A lone tryptophan, the only one in the sequence, marks this site on the bacterial large ribosomal subunit protein uL23. It sits on a strand, sharing the surface with a leucine, an isoleucine, a tyrosine and loops rich in lysine and arginine.

Target sequence: MKELHEILKEPHITESSSKNMVNPRTGVHQYVFKVGLDATKQEIKNAIESRFGVKVDSVNTLINRGKMKRVRMAVGKKSNWKKAYITLKAGNKIAEFEGV

Starting minibinder, 80 residues: SEEEEEILLEEYKEDFDEFIEENKDFDINIGGETGPDGPGYQILKENFIEEILYNYDDVDPEIVKRLAEEVFIEMMAERQ

In silico complex, binder last:
């Protein structure tokens, strides 16, 4: 069984994600998290609902690959990492991130 | 130089194809919105640029961002 901290790594807060935190058409909140590479959408949903006491409508994930690249004269592999775009059900928000 | 940028553009086009395959299950039509102004498109673009910046950290970030964005826009238009 994966622990919460193995599923949810940290919030990913940028100018873009802060600006788009609330959909103006629907009033629905969306948040972005770095998550474990092996974390499933269901695990992420459950972790968010458990950690923050909210209801999640959907989870979309994206993987950024670290690649074996020849950069000038060297070859190196960077780590993969994963992020999740979490859309909450209407009327839900994560108060800890409001006003941040 | 222009020649160095052309080499990077070709590398980023290969990176684009791999990025799309890795993330083929991502719902680009979030909320029913499509096209370059849609939230799904913008999310993919931001993430592609972020991946290129992550992997080409020995190149001027402003150059990387410009070229990666150019590649993303061009390649997405070709895949319609």
């Amino acid at each position: 069984m994966k622990e919460l901290h193995e599923i949810l790594k940290e919030p990913h807060i940028t100018e873009s994600s802060s600006k788009n935190m609330v959909n103006p058409r629907t009033g629905v909140h969306q948040y972005v998290f770095k998550v474990g590479l092996d974390a499933t959408k269901q695990e992420i949903k459950n972790a968010i609902e458990s950690r923050f006491g909210v209801k999640v409508d959907s989870v979309n994930t994206l993987i950024n690959r670290g690649k074996m690249k020849r950069v000038r004269m060297a070859v190196g592999k960077k780590s993969n990492w994963k992020k999740a775009y979490i859309t909450l059900k209407a009327g839900n928000k994560i108060a800890e991130f409001e006003g941040v | 130089s222009e020649e160095e940028e052309e080499i990077l553009l070709e590398e980023y086009k290969e990176d684009f194809d791999e990025f799309i395959e890795e993330n083929k299950d991502f719902d680009i039509n979030i909320g029913g919105e499509t096209g370059p102004d849609g939230p799904g498109y913008q999310i993919l673009k931001e993430n592609f640029i972020e991946e290129i910046l992550y992997n080409y950290d020995d190149v001027d970030p402003e150059i990387v961002k410009r070229l990666a964005e150019e590649v993303f826009i061009e390649m997405m238009a070709e895949r319609q």

Every structure and effect described here came from computer modelling of the interface, and none was measured in an experiment.

At the start, the binder's first helix lay against the target's L62 and I63, and the following loop reached target N60. Its second helix covered the target's W81, K83 and Y85 and hydrogen-bonded to the backbone at R65 and K67. Each variant was made from the running best and compared with it.

## Variant 1: P39I

P39I made no clear difference to predicted binding and was not kept. Neither proline nor isoleucine at this second-helix position touched the target steadily, although binder I30 picked up a contact with target N60.

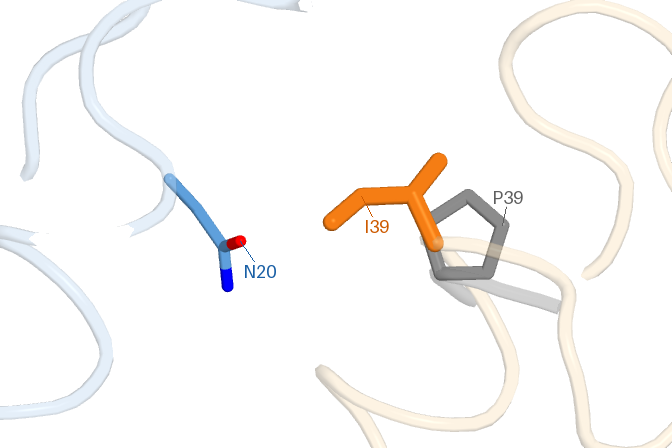
P39I near target N20, with the old side chain in gray, the new one in orange and the target in blue. Here and below, any dashes link polar atoms that lie close in one sampled model; the description keeps to bonds found in a majority of the models.

## Variant 2: N47F

N47F was predicted to impair binding and was dropped. The asparagine, in the second helix, had rested against the target's L62 and K83 and hydrogen-bonded to N64, K83 and Y85. With phenylalanine the binder could not be placed reliably, so crowding by the ring is only a guess.

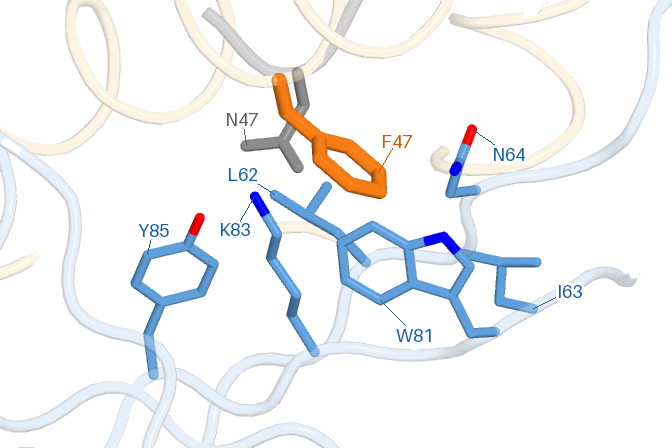
N47F among target L62, N64, W81, K83 and Y85.

## Variant 3: N47G

N47G brought a predicted gain and became the running best. Glycine retained only the backbone hydrogen bond to target N64, while binder I30 replaced F26 against target N60. Losing hydrogen bonds hardly explains a gain, but the two changes at position 47 together suggest that space there was tight.

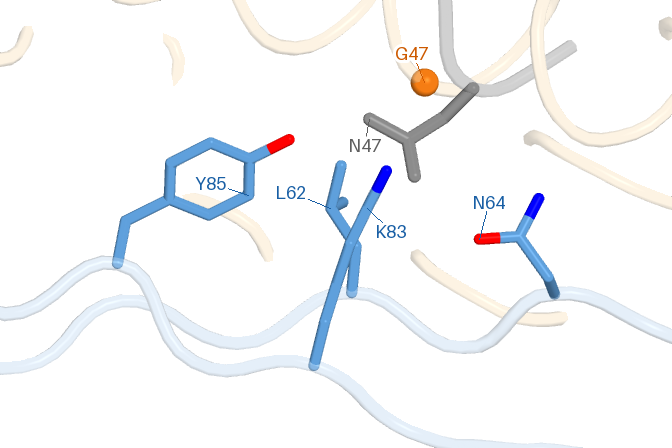
N47G facing target L62, N64, K83 and Y85.

## Variant 4: I30M+G31Q+E51Q

I30M+G31Q+E51Q was predicted to improve binding, and all three changes were carried forward. In the binder's loop, M30 traded isoleucine's packing against target N60 for glancing contacts with Q30, N60, Y85 and T87. Binder Q31 hydrogen-bonded to the target's N23 and Q30, where glycine had made no lasting contact. In the second helix, Q51 preserved glutamate's contacts with target N64 and R65.

Elsewhere, binder F19 met target L62, and the backbone of binder D27 bonded to target N60. The new loop bonds are a plausible cause, but no single change can take the credit.

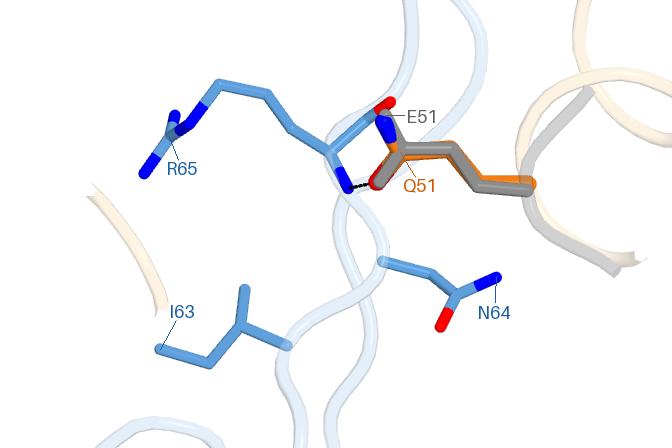
E51Q beside target I63, N64 and R65.

## Variant 5: D27Y

D27Y gave a predicted loss, so aspartate stayed. This loop position lost its backbone hydrogen bond to target N60, and tyrosine found no stable partner. Binder F19 also left target L62, and binder Q31 released the target's N23 and Q30, suggesting that aspartate helped shape the loop.

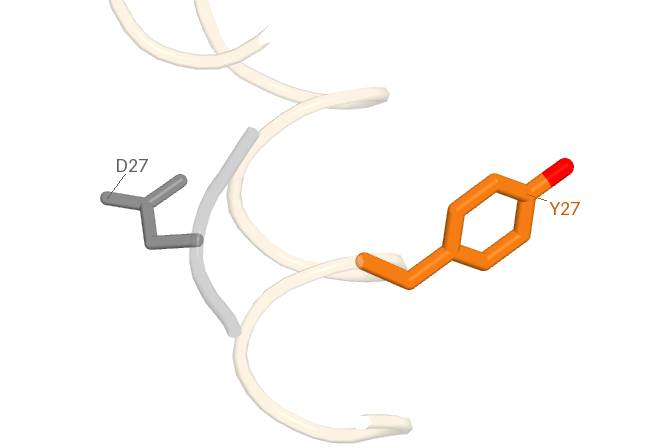
D27Y, with the old binder laid onto the new pose and no target residue near enough to draw.

## Variant 6: P39I

P39I, made on the current running best, was predicted to improve binding and was kept. Isoleucine now packed against target N20, which proline had not engaged. The same change had been neutral in the starting design, so the intervening changes probably brought this position within reach of the target.

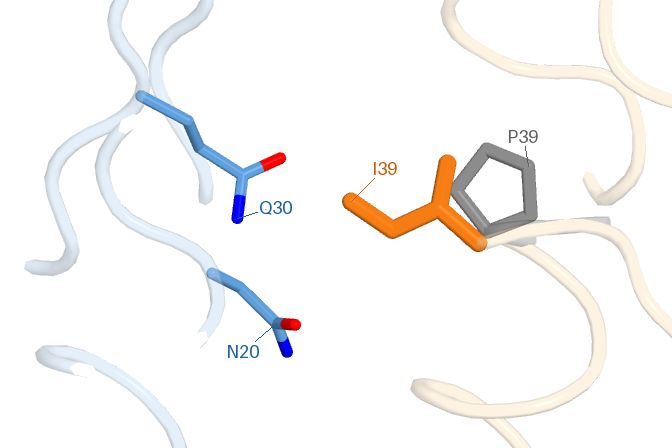
P39I next to target N20 and Q30.

## Variant 7: Y56E

Y56E left predicted binding about where it was, and the running best stood. The loop tyrosine had leaned on target R70, whereas glutamate held no steady contact despite the positive charges nearby. New packing of binder Y54 against target R65 and G66 may have compensated.

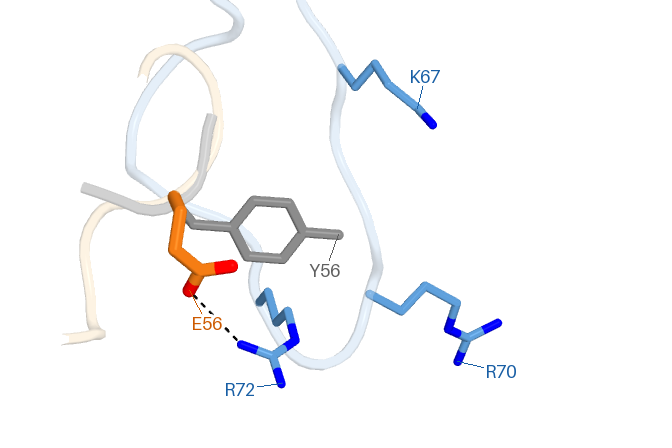
Y56E with target K67, R70 and R72.

## Variant 8: Q51F

Q51F was neutral for predicted binding and was not adopted. Phenylalanine still lay against target N64, but lost glutamine's packing and hydrogen bond at R65. Gains elsewhere, including a hydrogen bond from binder Y54 to target S79, may have balanced this.

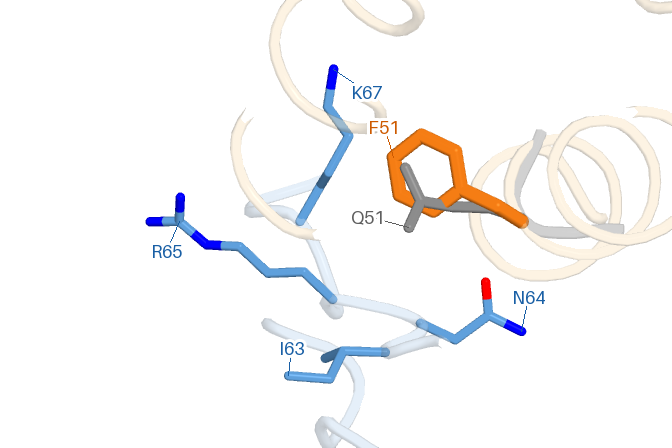
Q51F alongside target I63, N64, R65 and K67.

## Variant 9: Q31Y+Y54T+N55E

Q31Y+Y54T+N55E produced a large predicted loss and was discarded. Y31 kept the loop's hold on target T87 but not on N23 or Q30. In the second helix, T54 touched only target K67, where tyrosine had spanned K78, S79 and W81. E55 merely grazed the target loop, losing asparagine's hydrogen bonds to the backbone of R65 and K67. With all three positions disturbed together, the blame cannot be divided.

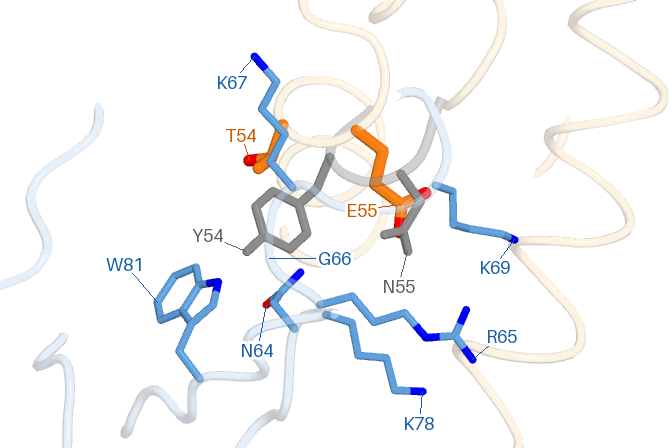
Y54T+N55E near target R65, G66, K67, K78 and W81.

## Variant 10: E22T

With E22T came a predicted gain and a new running best. The first-helix glutamate had packed against target I63 and formed a salt bridge with R65, while threonine nestled against both. Exposed salt bridges often contribute little because water competes for the charges, so a compact side chain may have fitted better.

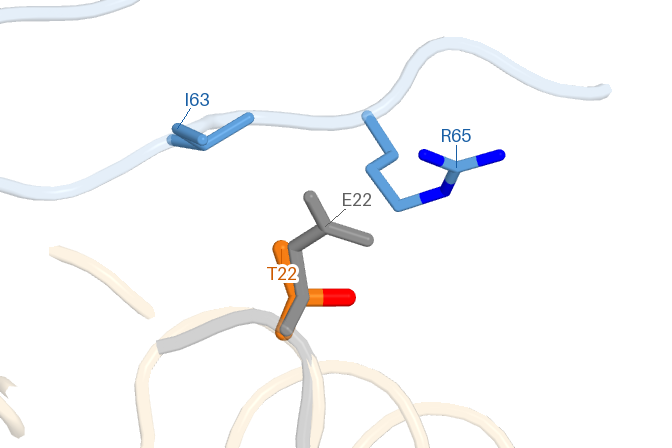
E22T against target I63 and R65.

## Variant 11: F19V

F19V was predicted to impair binding and was set aside. Phenylalanine had extended from the first helix to target L62, and valine lost that contact. It was probably too short to cover this hydrophobic spot.

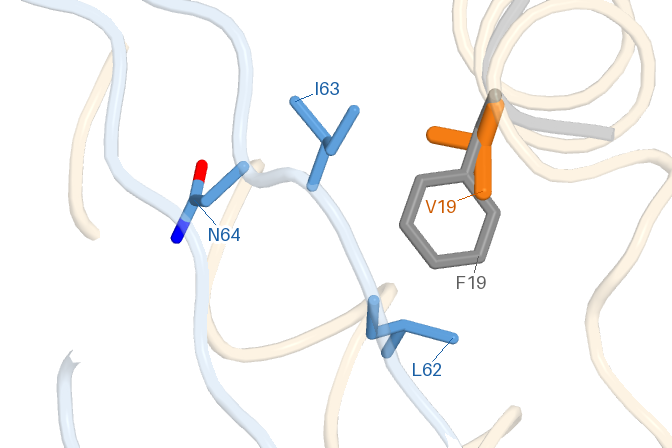
F19V opposite target L62, I63 and N64.

## Variant 12: I39E

I39E led to a steep predicted loss, so isoleucine remained. Glutamate exchanged packing against target N20 for a hydrogen bond to target Q30, while binder Q31 lost its bonds to the target's R25, Q30 and T87. The new carboxylate may have competed with Q31 and unsettled the loop.

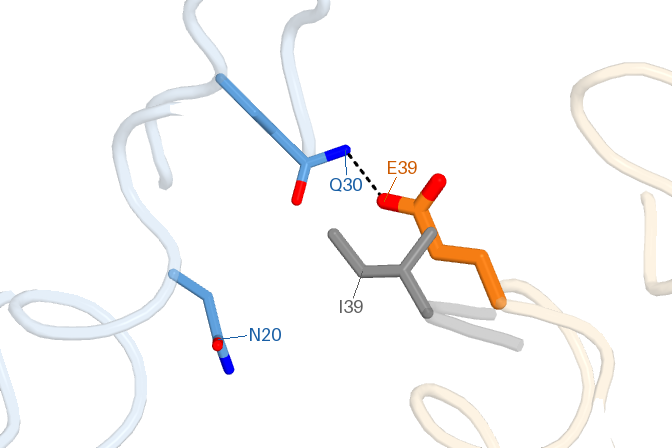
I39E with target N20 and Q30.

## Variant 13: I39L

I39L scarcely altered predicted binding and was not carried forward. Leucine rested against target N20 as isoleucine had, although binder E33 lost its salt bridge to target R25. Either branched hydrophobic side chain seemed to serve here.

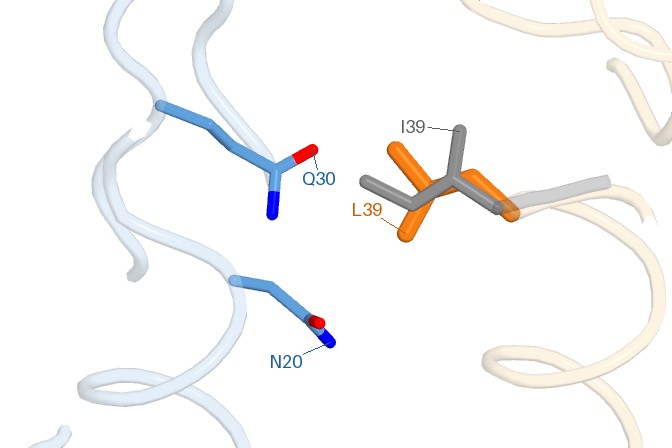
I39L beside target N20 and Q30.

## Variant 14: M30A

M30A was predicted to impair binding severely and was dropped. Methionine had by now settled against target N60, which alanine only brushed. Neighbouring binder Q31 also lost its bonds to the target's N23, R25 and Q30, suggesting that a larger side chain at position 30 braced the loop.

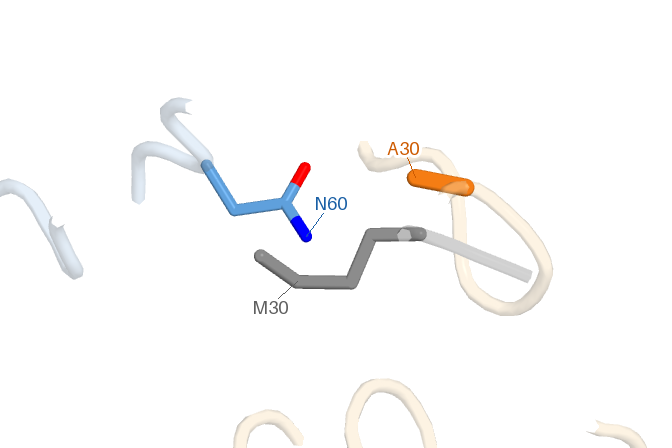
M30A near target N60, with the old binder laid onto the new pose.

## Variant 15: N55Y

Predicted binding held level with N55Y, and asparagine stayed. Tyrosine gave up the hydrogen bonds to the backbone of target R65 and K67 but lay across R65, G66 and K67. Broader packing apparently made up for the polar contacts.

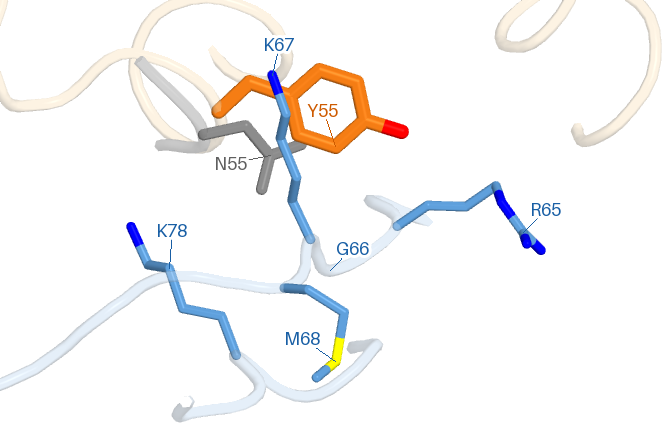
N55Y along target R65, G66 and K67.

## Variant 16: N23V+Q51F+N55Q

N23V+Q51F+N55Q caused a large predicted loss and was not kept. In the first helix, the binder's N23 had packed against target L62 and hydrogen-bonded to the I63 backbone. Valine, whose side chain cannot form that bond, only skimmed L62. Binder F51 and Q55 both lost bonds to the backbone of target R65, though Q55 still bonded to K67.

Q51F alone had been neutral earlier, and position 55 had tolerated tyrosine. That casts suspicion on N23V, but N55Q or the combined loss of backbone bonds could also be responsible.

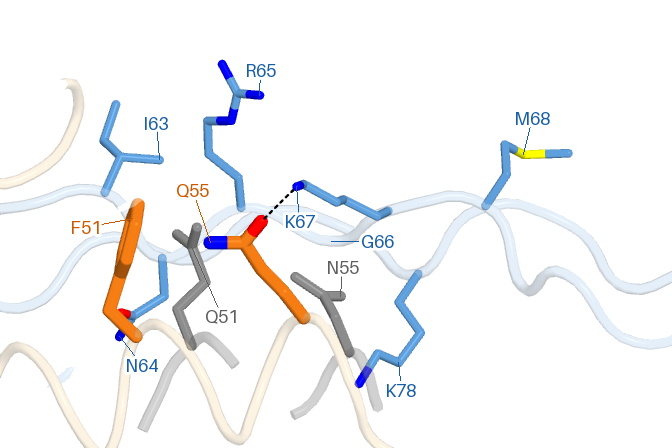
Q51F+N55Q near target N64, R65, G66 and K67.

## Variant 17: D27H

D27H was predicted to impair binding sharply, leaving the running best in place. Like tyrosine before it, histidine lost the backbone bond to target N60 and made no steady contact. Binder Q31 again lost partners, this time the target's R25, Q30 and T87, which supports a structural role for the aspartate.

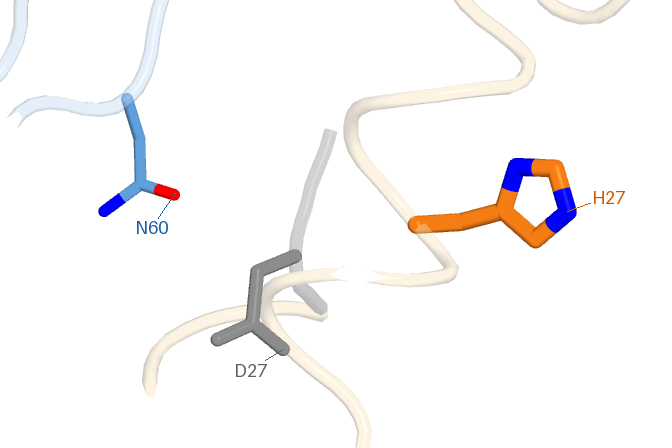
D27H beside target N60.

## The overall best

The best design carried E22T+I30M+G31Q+P39I+N47G+E51Q and was predicted to bind far better than the start, with a confidently modelled interface.

Final sequence: SEEEEEILLEEYKEDFDEFIETNKDFDINMQGETGPDGIGYQILKEGFIEQILYNYDDVDPEIVKRLAEEVFIEMMAERQ

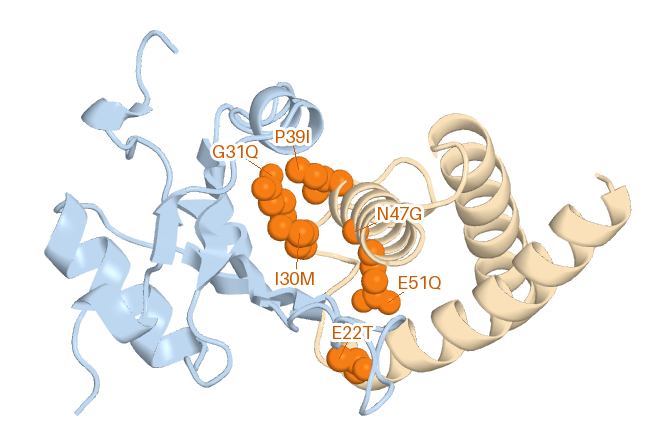
The whole final complex, with the target in pale blue, the binder in pale orange and the side chains that differ from the start as orange spheres.

## What this target wants

The predictions favored a well-supported binder loop: aspartate at 27 with its backbone bonded to target N60, a sizeable hydrophobic side chain at 30, and glutamine at 31 reaching the target's N23, Q30 and T87. Every variant that broke the bond from Q31 to target Q30 gave a predicted loss.

On the helices, they favored a large hydrophobic residue at 19 over target L62, compact threonine at 22, isoleucine or leucine at 39 against target N20, and glycine at 47. Binder amides at 23, 51 and 55 gripped the target's backbone at I63, R65 and K67, although 51 and 55 each accepted an aromatic ring on its own. Binder E50 and Y54 covered the tryptophan, W81, while D15, E50 and D57 paired with target lysines, though none of these was changed in isolation.

The predictions argued against aromatic rings at 27 or 47, smaller side chains at 19 or 30, a negative charge at 39, and giving up several hydrogen bonds to the target's backbone at once.